# Mutating a minibinder against ubiquitinyl hydrolase 1

The target was ubiquitinyl hydrolase 1 from Strongyloidoidea.

Target sequence: MGPPTPNTPSNSGFKFYHERQKKQLCLLHALNNLFQAPRFSKNDLDRLCEQMDKSAWWNAHRSFIGLGDYDANVLMAAVDKFGYTCTWFDRRSDPKIIQHEKIFGYIFNVPSESFFPFIKKRHWLSVIRFNGNQFVNLDSKLSYPQRVNNFNQFAEDLLTNGNTLILIHKREDVCI

Starting binder: QEPDRRYYGGFDAEFVSNRAKQNLRDLLPKVKDPAERAEIRELLAAPDTEENADKMYELLDKLYAR

In silico complex, binder last:
């Protein structure tokens, strides 16, 4: 069927396209929330995964399991379909160096709760910039989008805890 | 509690319209029906109003549903 029920803030607030997570499809929702449209279905992502599995590049890229995460490769392939690319932000750098006007959106990879404490789950979420320097957290686990009061502090806190920030931008733009 | 809506509104028609137009521009090369292509182009040229943004998202929902 179509995307999940749209999520809206109160009548007095901003409205954004927001998919709430109903299952373990957080990358799908992060992508659609990033693009502010239901650009991808589960079948679309499954097809991308199939193409990667069948490709000679997949066999050559199996060593990435130790260096990168399979979902990150799907993320890169998905945004590439629309002329965007991913830049991994160096955790040691100050988020102030980001040229926000050149960024399409921000993808964070953060811990997620697991039933077994020794199993470490990861979760993808997206943040976008609007109205100049205002930011909204479109995390699919949220009931509705939430403003990010201080993006640099939000990003710095996550990076200091060892999490990942990926900048989504057009291939031709230099964003740092 | 309230039904989720995939809308924008009220406070920043320009942002919502610009994002909707960006989505339509990205989709246009993949739409083959000449009438749909013409509709997209007409909306891309339209003013940045809440009403036009709503029309764009209705079209986007339709196009992405197929």
């Amino acid at each position: 069927m179509g995307p999940p029920t749209p999520n809206t803030p109160s009548n007095s607030g901003f409205k954004f396209y927001h998919e709430r997570q109903k299952k373990q499809l957080c990358l799908l929702h992060a992508l659609n929330n990033l693009f502010q449209a239901p650009r991808f279905s589960k079948n679309d992502l499954d097809r991308l995964c199939e193409q990667m599995d069948k490709s000679a590049w997949w066999n050559a890229h199996r060593s990435f399991i130790g260096l990168g995460d399979y979902d990150a490769n799907v993320l890169m392939a998905a945004v590439d379909k629309f002329g965007y690319t991913c830049t991994w932000f160096d955790r040691r750098s100050d988020p102030k160096i980001i040229q926000h006007e050149k960024i399409f959106g921000y993808i964070f990879n953060v811990p997620s709760e697991s039933f077994f404490p020794f199993i470490k789950k990861r979760h993808w979420l997206s943040v976008i910039r609007f109205n100049g320097n205002q930011f909204v957290n479109l995390d699919s686990k949220l009931s509705y989008p939430q403003r990010v009061n201080n993006f640099n502090q939000f990003a710095e806190d996550l990076l200091t805890n060892g999490n990942t920030l990926i900048l989504i931008h057009k291939r031709e733009d230099v964003c740092i | 509690q309230e039904p989720d809506r995939r809308y924008y509104g009220g406070f920043d028609a320009e942002f919502v319209s610009n994002r909707a137009k960006q989505n339509l521009r990205d989709l246009l090369p993949k739409v083959k029906d000449p009438a749909e292509r013409a509709e997209i182009r007409e909306l891309l040229a339209a003013p940045d109003t809440e009403e036009n943004a709503d029309k764009m998202y209705e079209l986007l929902d339709k196009l992405y549903a197929r």

Nothing was measured in a lab: all structures and outcomes here are computed predictions.

## Step 1: F15N and S17A

With F15N and S17A in helix 1, the binder was predicted to bind less strongly. Its F15 had rested against target F16 and F130, while S17 had no steady partner. The variant could not be placed reliably on the target, and neither mutation could be blamed alone. The starting design remained the running best.

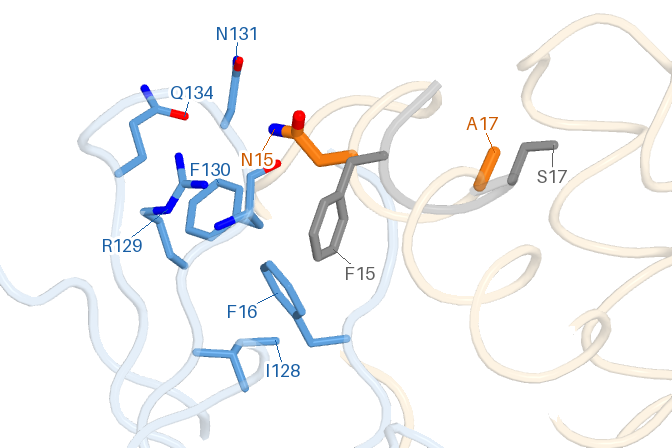
F15N and S17A near target F16, F130 and N131, with old side chains gray, new ones orange and target residues blue. The close-ups each come from a single predicted structure, whose polar contacts are dashed; the discussion ignores those that don't recur across predictions.

## Step 2: R19F

R19F in helix 1 disfavored predicted binding and was dropped. The arginine had hydrogen-bonded to the backbone of target L34 and lain against Q36 and F104. A phenylalanine side chain cannot make that bond, but where the ring settled was uncertain.

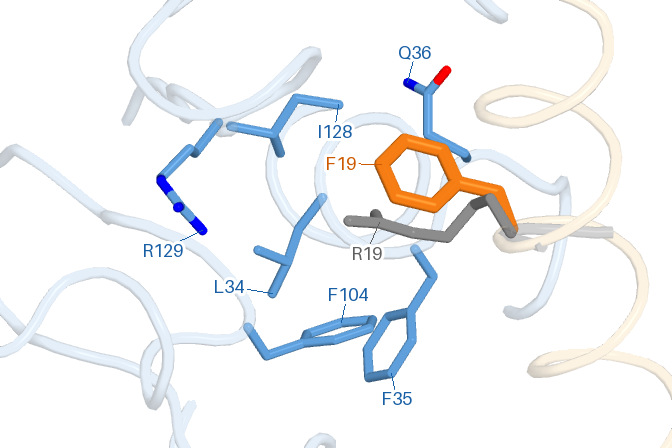
R19F overlaid on the earlier pose, beside target L34, Q36 and F104.

## Step 3: G9V, R19F and D61E

The binder was altered by G9V, R19F and D61E. Its predicted grip tightened greatly, making this the running best.

The binder shifted, and F19 nestled against target F16, Q36 and I128, a largely hydrophobic setting suited to a ring. Binder D26 gained contact with target Y84 and a salt bridge to K170. Binder F11 met target K15, while binder Y64 left target A37.

V9, in the loop, had no steady partner, and E61, in helix 3, only grazed target P4 and P38. Since R19F alone had hurt, one or both apparently mattered, though their contacts did not explain how.

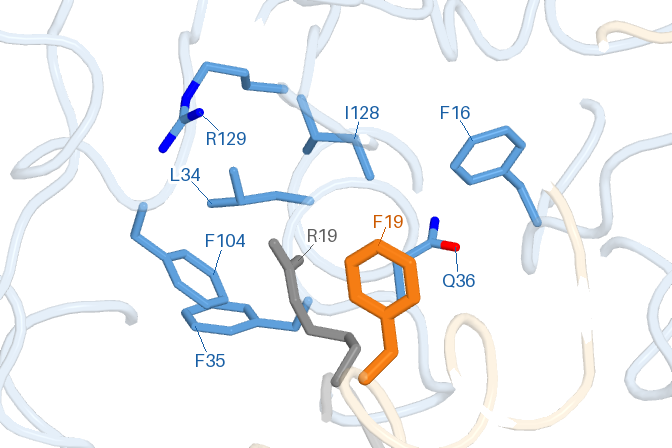
R19F among target F16, Q36, F104 and I128.

## Step 4: G10S, D26Y and L27A

Given G10S, D26Y and L27A, the binder was expected to bind far less strongly than the running best. No dependable pose emerged. Loop residue G10 had lacked steady contacts and L27 had only brushed target F82, but D26 in helix 1 had formed salt bridges with target R39 and K170 and a hydrogen bond to Y84. Losing its charge was a plausible cause, though not an isolated one.

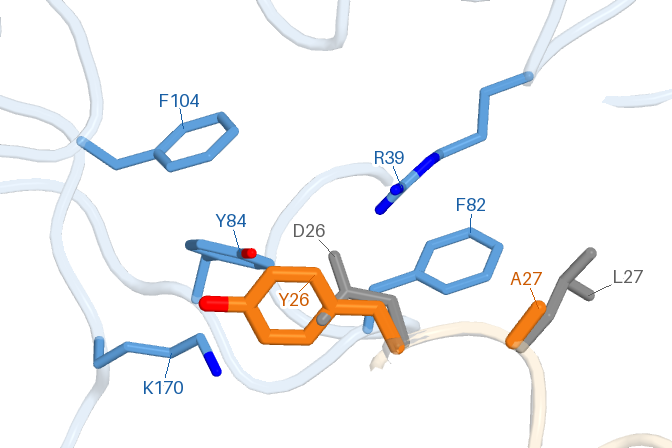
D26Y and L27A overlaid on the earlier pose, near target R39, F82, Y84 and K170.

## Step 5: F19I and K30E

Together, F19I and K30E in helix 1 strongly disfavored modelled binding. Isoleucine kept contact with target Q36 but no longer reached F16 or I128. Binder K30 had lain along target K81 and F82 and hydrogen-bonded to the K81 backbone, whereas the shorter glutamate hardly met either residue.

The binder shifted, with G10 and D12 engaging target F14, Y64 regaining target A37 and F11 leaving target G13. The new contacts apparently did not make up for the losses.

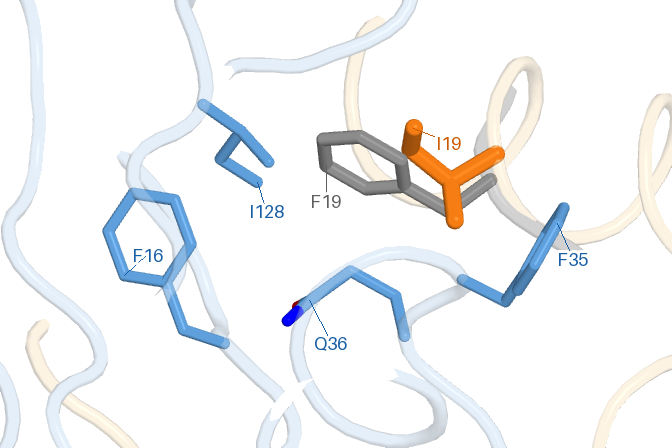
F19I beside target F16, Q36 and I128.

## Step 6: F11L, K30V and Y64V

The binder received F11L, K30V and Y64V. Its computed grip loosened sharply, and its position became uncertain. Loop residue F11 had covered target P9, G13, F14 and K15. In helix 3, Y64 had leaned on target P38 and R39, hydrogen-bonding to the latter. Valine has neither the reach nor the polar tip of lysine or tyrosine, which may have mattered at positions 30 and 64.

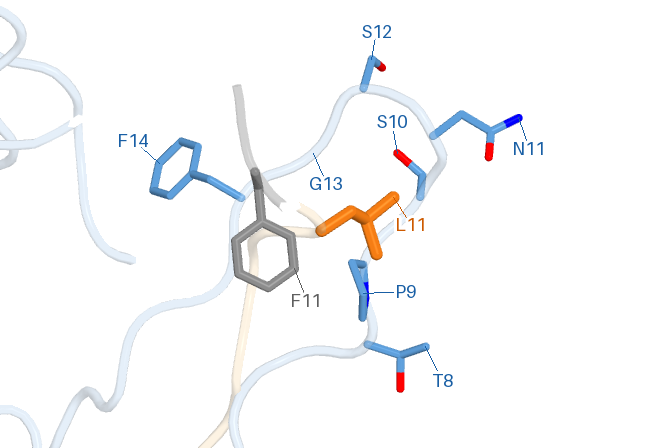
F11L overlaid on the earlier pose, near target P9, G13 and F14.

## Step 7: N23V and E61W

With N23V and E61W, the binder was predicted to bind much more weakly. N23 in helix 1 had hydrogen-bonded to target R39 and the backbone of F35, which a valine side chain cannot do. Tryptophan added bulk at the edge of the interface, near target P4 and P38. Either could have been responsible, and there was no trustworthy pose to inspect.

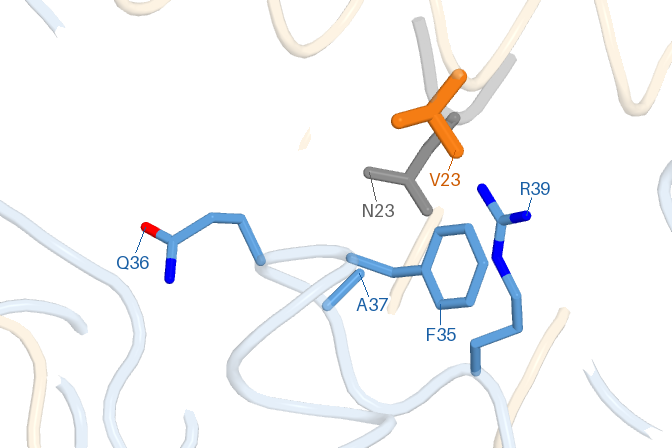
N23V overlaid on the earlier pose, beside target F35 and R39.

## Step 8: R6E and F11T

R6E and F11T in the binder's loop favored predicted binding, and both joined the running best. Position 6 had no steady target contact before or after. Threonine gave up the ring's packing against target P9, G13, F14 and K15, merely skimming F14 as the pose shifted. That packing was evidently dispensable, but the contacts did not explain the gain.

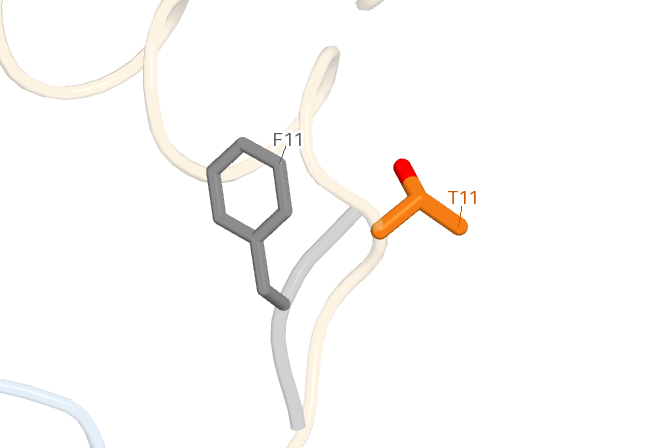
F11T with the old binder overlaid on the new pose and no target residue near enough to draw.

## Step 9: V16I and D26L

Helix 1 was altered by V16I and D26L. The modelled grip became far looser, with no reliable placement on the target. V16 had only grazed target K15, so suspicion fell more on position 26. Leucine resembles aspartate in shape, but offers no charge to target R39 and K170 and no hydrogen bond to Y84.

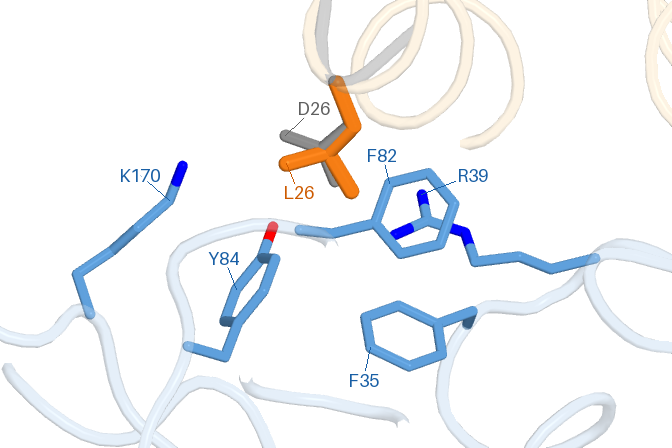
D26L overlaid on the earlier pose, near target R39, Y84 and K170.

## Step 10: F15W

Carrying F15W, the binder was expected to bind about as strongly as before. Phenylalanine had touched target F14, F16 and F130, and the larger ring exchanged F16 for N131. In the shifted pose, binder F19 picked up contact with target F16, perhaps balancing the trade. The running best kept F15.

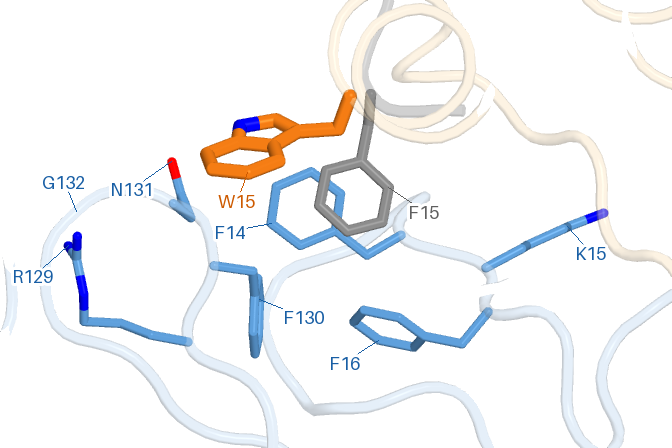
F15W among target F14, F16, F130 and N131.

## Step 11: D26G

D26G, within the binding region, strongly disfavored predicted binding and left the pose unresolved. Here position 26 changed alone. Glycine removed the carboxylate that had paired with target R39 and K170 and bonded to Y84. It may also have weakened helix 1, but the lost carboxylate was what this variant shared with those carrying tyrosine or leucine.

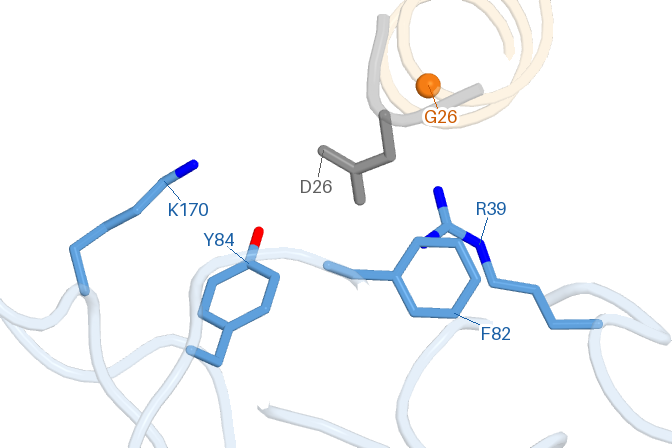
D26G beside target R39, Y84 and K170.

## Step 12: E6D and D26W

The binder was changed by E6D and D26W. Its predicted hold weakened greatly, and no convincing pose was found. E6D preserved the charge of a loop residue with no steady partner. D26W put a bulky neutral ring where an acid had joined target R39 and K170, making it the likelier cause.

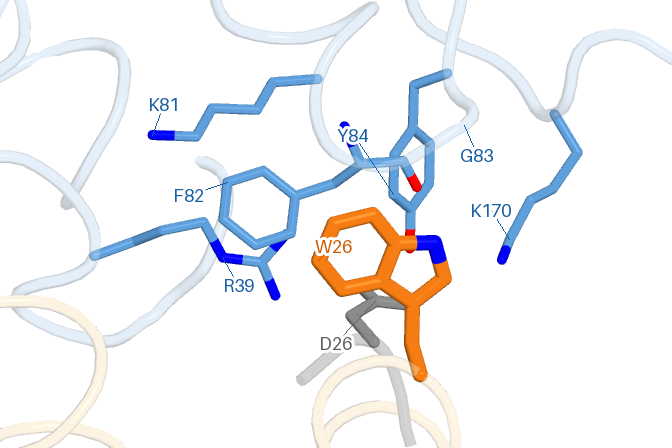
D26W overlaid on the earlier pose, near target R39, Y84 and K170.

## Step 13: Y8F, K30H and Y64W

With Y8F, K30H and Y64W, the binder was computed to bind far less strongly. Loop residue Y8 had made only glancing contact with target N131. Histidine may have been too short to reach the backbone of target K81, and tryptophan lacked the hydroxyl that tyrosine could offer target R39. With the pose uncertain and the mutations combined, these remained guesses.

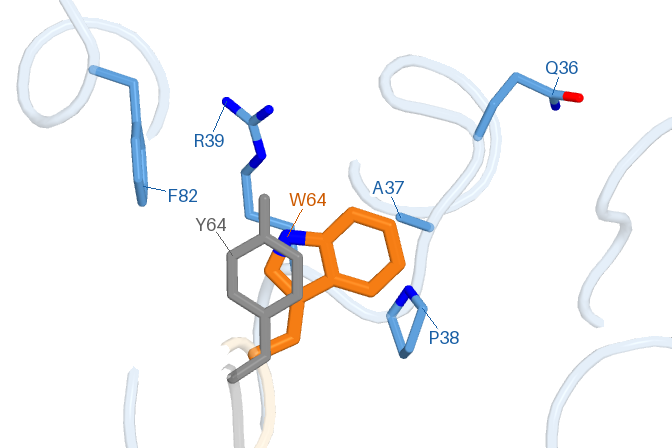
Y64W overlaid on the earlier pose, beside target A37, P38 and R39.

## Step 14: Q22E and Y64G

Q22E and Y64G heavily disfavored modelled binding, leaving no clear bound arrangement. Q22 in helix 1 had lightly touched target R39, Y84, F104 and K170. Glycine at 64 removed the side chain lying against target P38 and R39. The result matched the other Y64 replacements, although each had come with additional mutations.

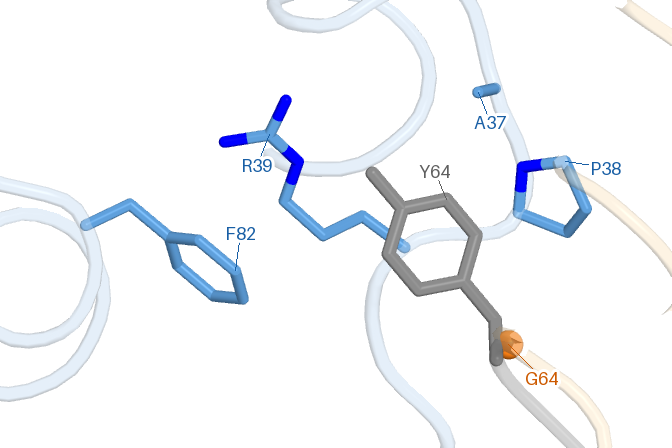
Y64G near target A37, P38 and R39.

## Step 15: F15N

The binder was altered by F15N alone. Its predicted grip tightened, and the mutation was kept. Asparagine retained contact with target F14 but released F16 and F130, while the binder shifted and its F19 settled against target F16.

That F19 contact had also appeared with F15W, without a gain, so it was not a full explanation. F15N had accompanied a predicted loss in step 1; the difference could reflect S17A there or the mutations adopted since.

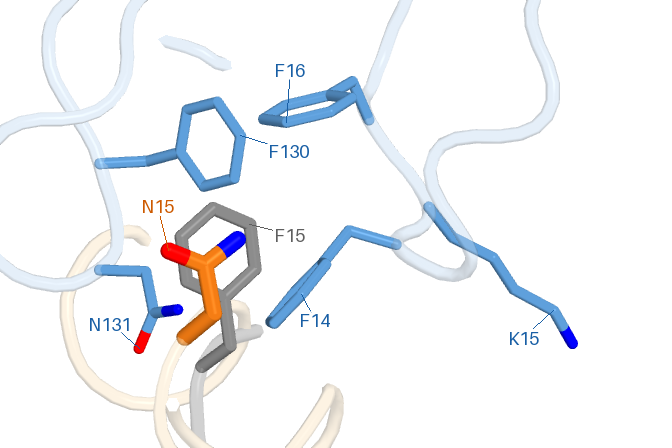
F15N beside target F14, F16 and F130.

## What the predictions favor

The overall best design carried R6E, G9V, F11T, F15N, R19F and D61E. It had a confidently modelled interface and was predicted to bind far better than the start.

Final binder: QEPDREYYVGTDAENVSNFAKQNLRDLLPKVKDPAERAEIRELLAAPDTEENADKMYELLEKLYAR

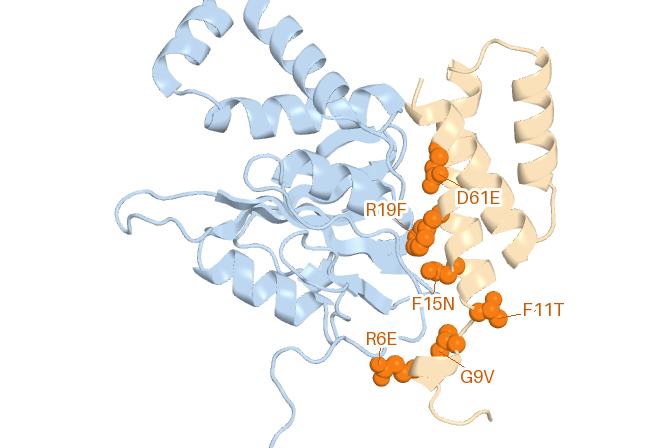
The final complex, with the target pale blue, the binder pale orange and side chains that differ from the start as orange spheres.

The predictions favored an interface carried by helix 1. The clearest preference was aspartate at 26, facing target R39, Y84 and K170. Around it, they favored phenylalanine at 19 against target F16, Q36 and I128, though only alongside other mutations; asparagine at 23, bonding to target F35 and R39; and a long lysine at 30, reaching target K81 and F82. From helix 3, tyrosine at 64 covered target P38 and R39. The evidence for positions 23, 30 and 64 came only from combined mutations.

Further hydrogen bonds joined binder G10, D12, Q22 and Y57 to target N131, K15, Y84 and Q36, respectively. Large rings were unnecessary at 11 and 15, where the best design had small polar residues.

The predictions argued most firmly against removing the acid at 26, and more tentatively against shrinking the ring at 19 or replacing the hydrogen-bonding side chains at 23, 30 and 64.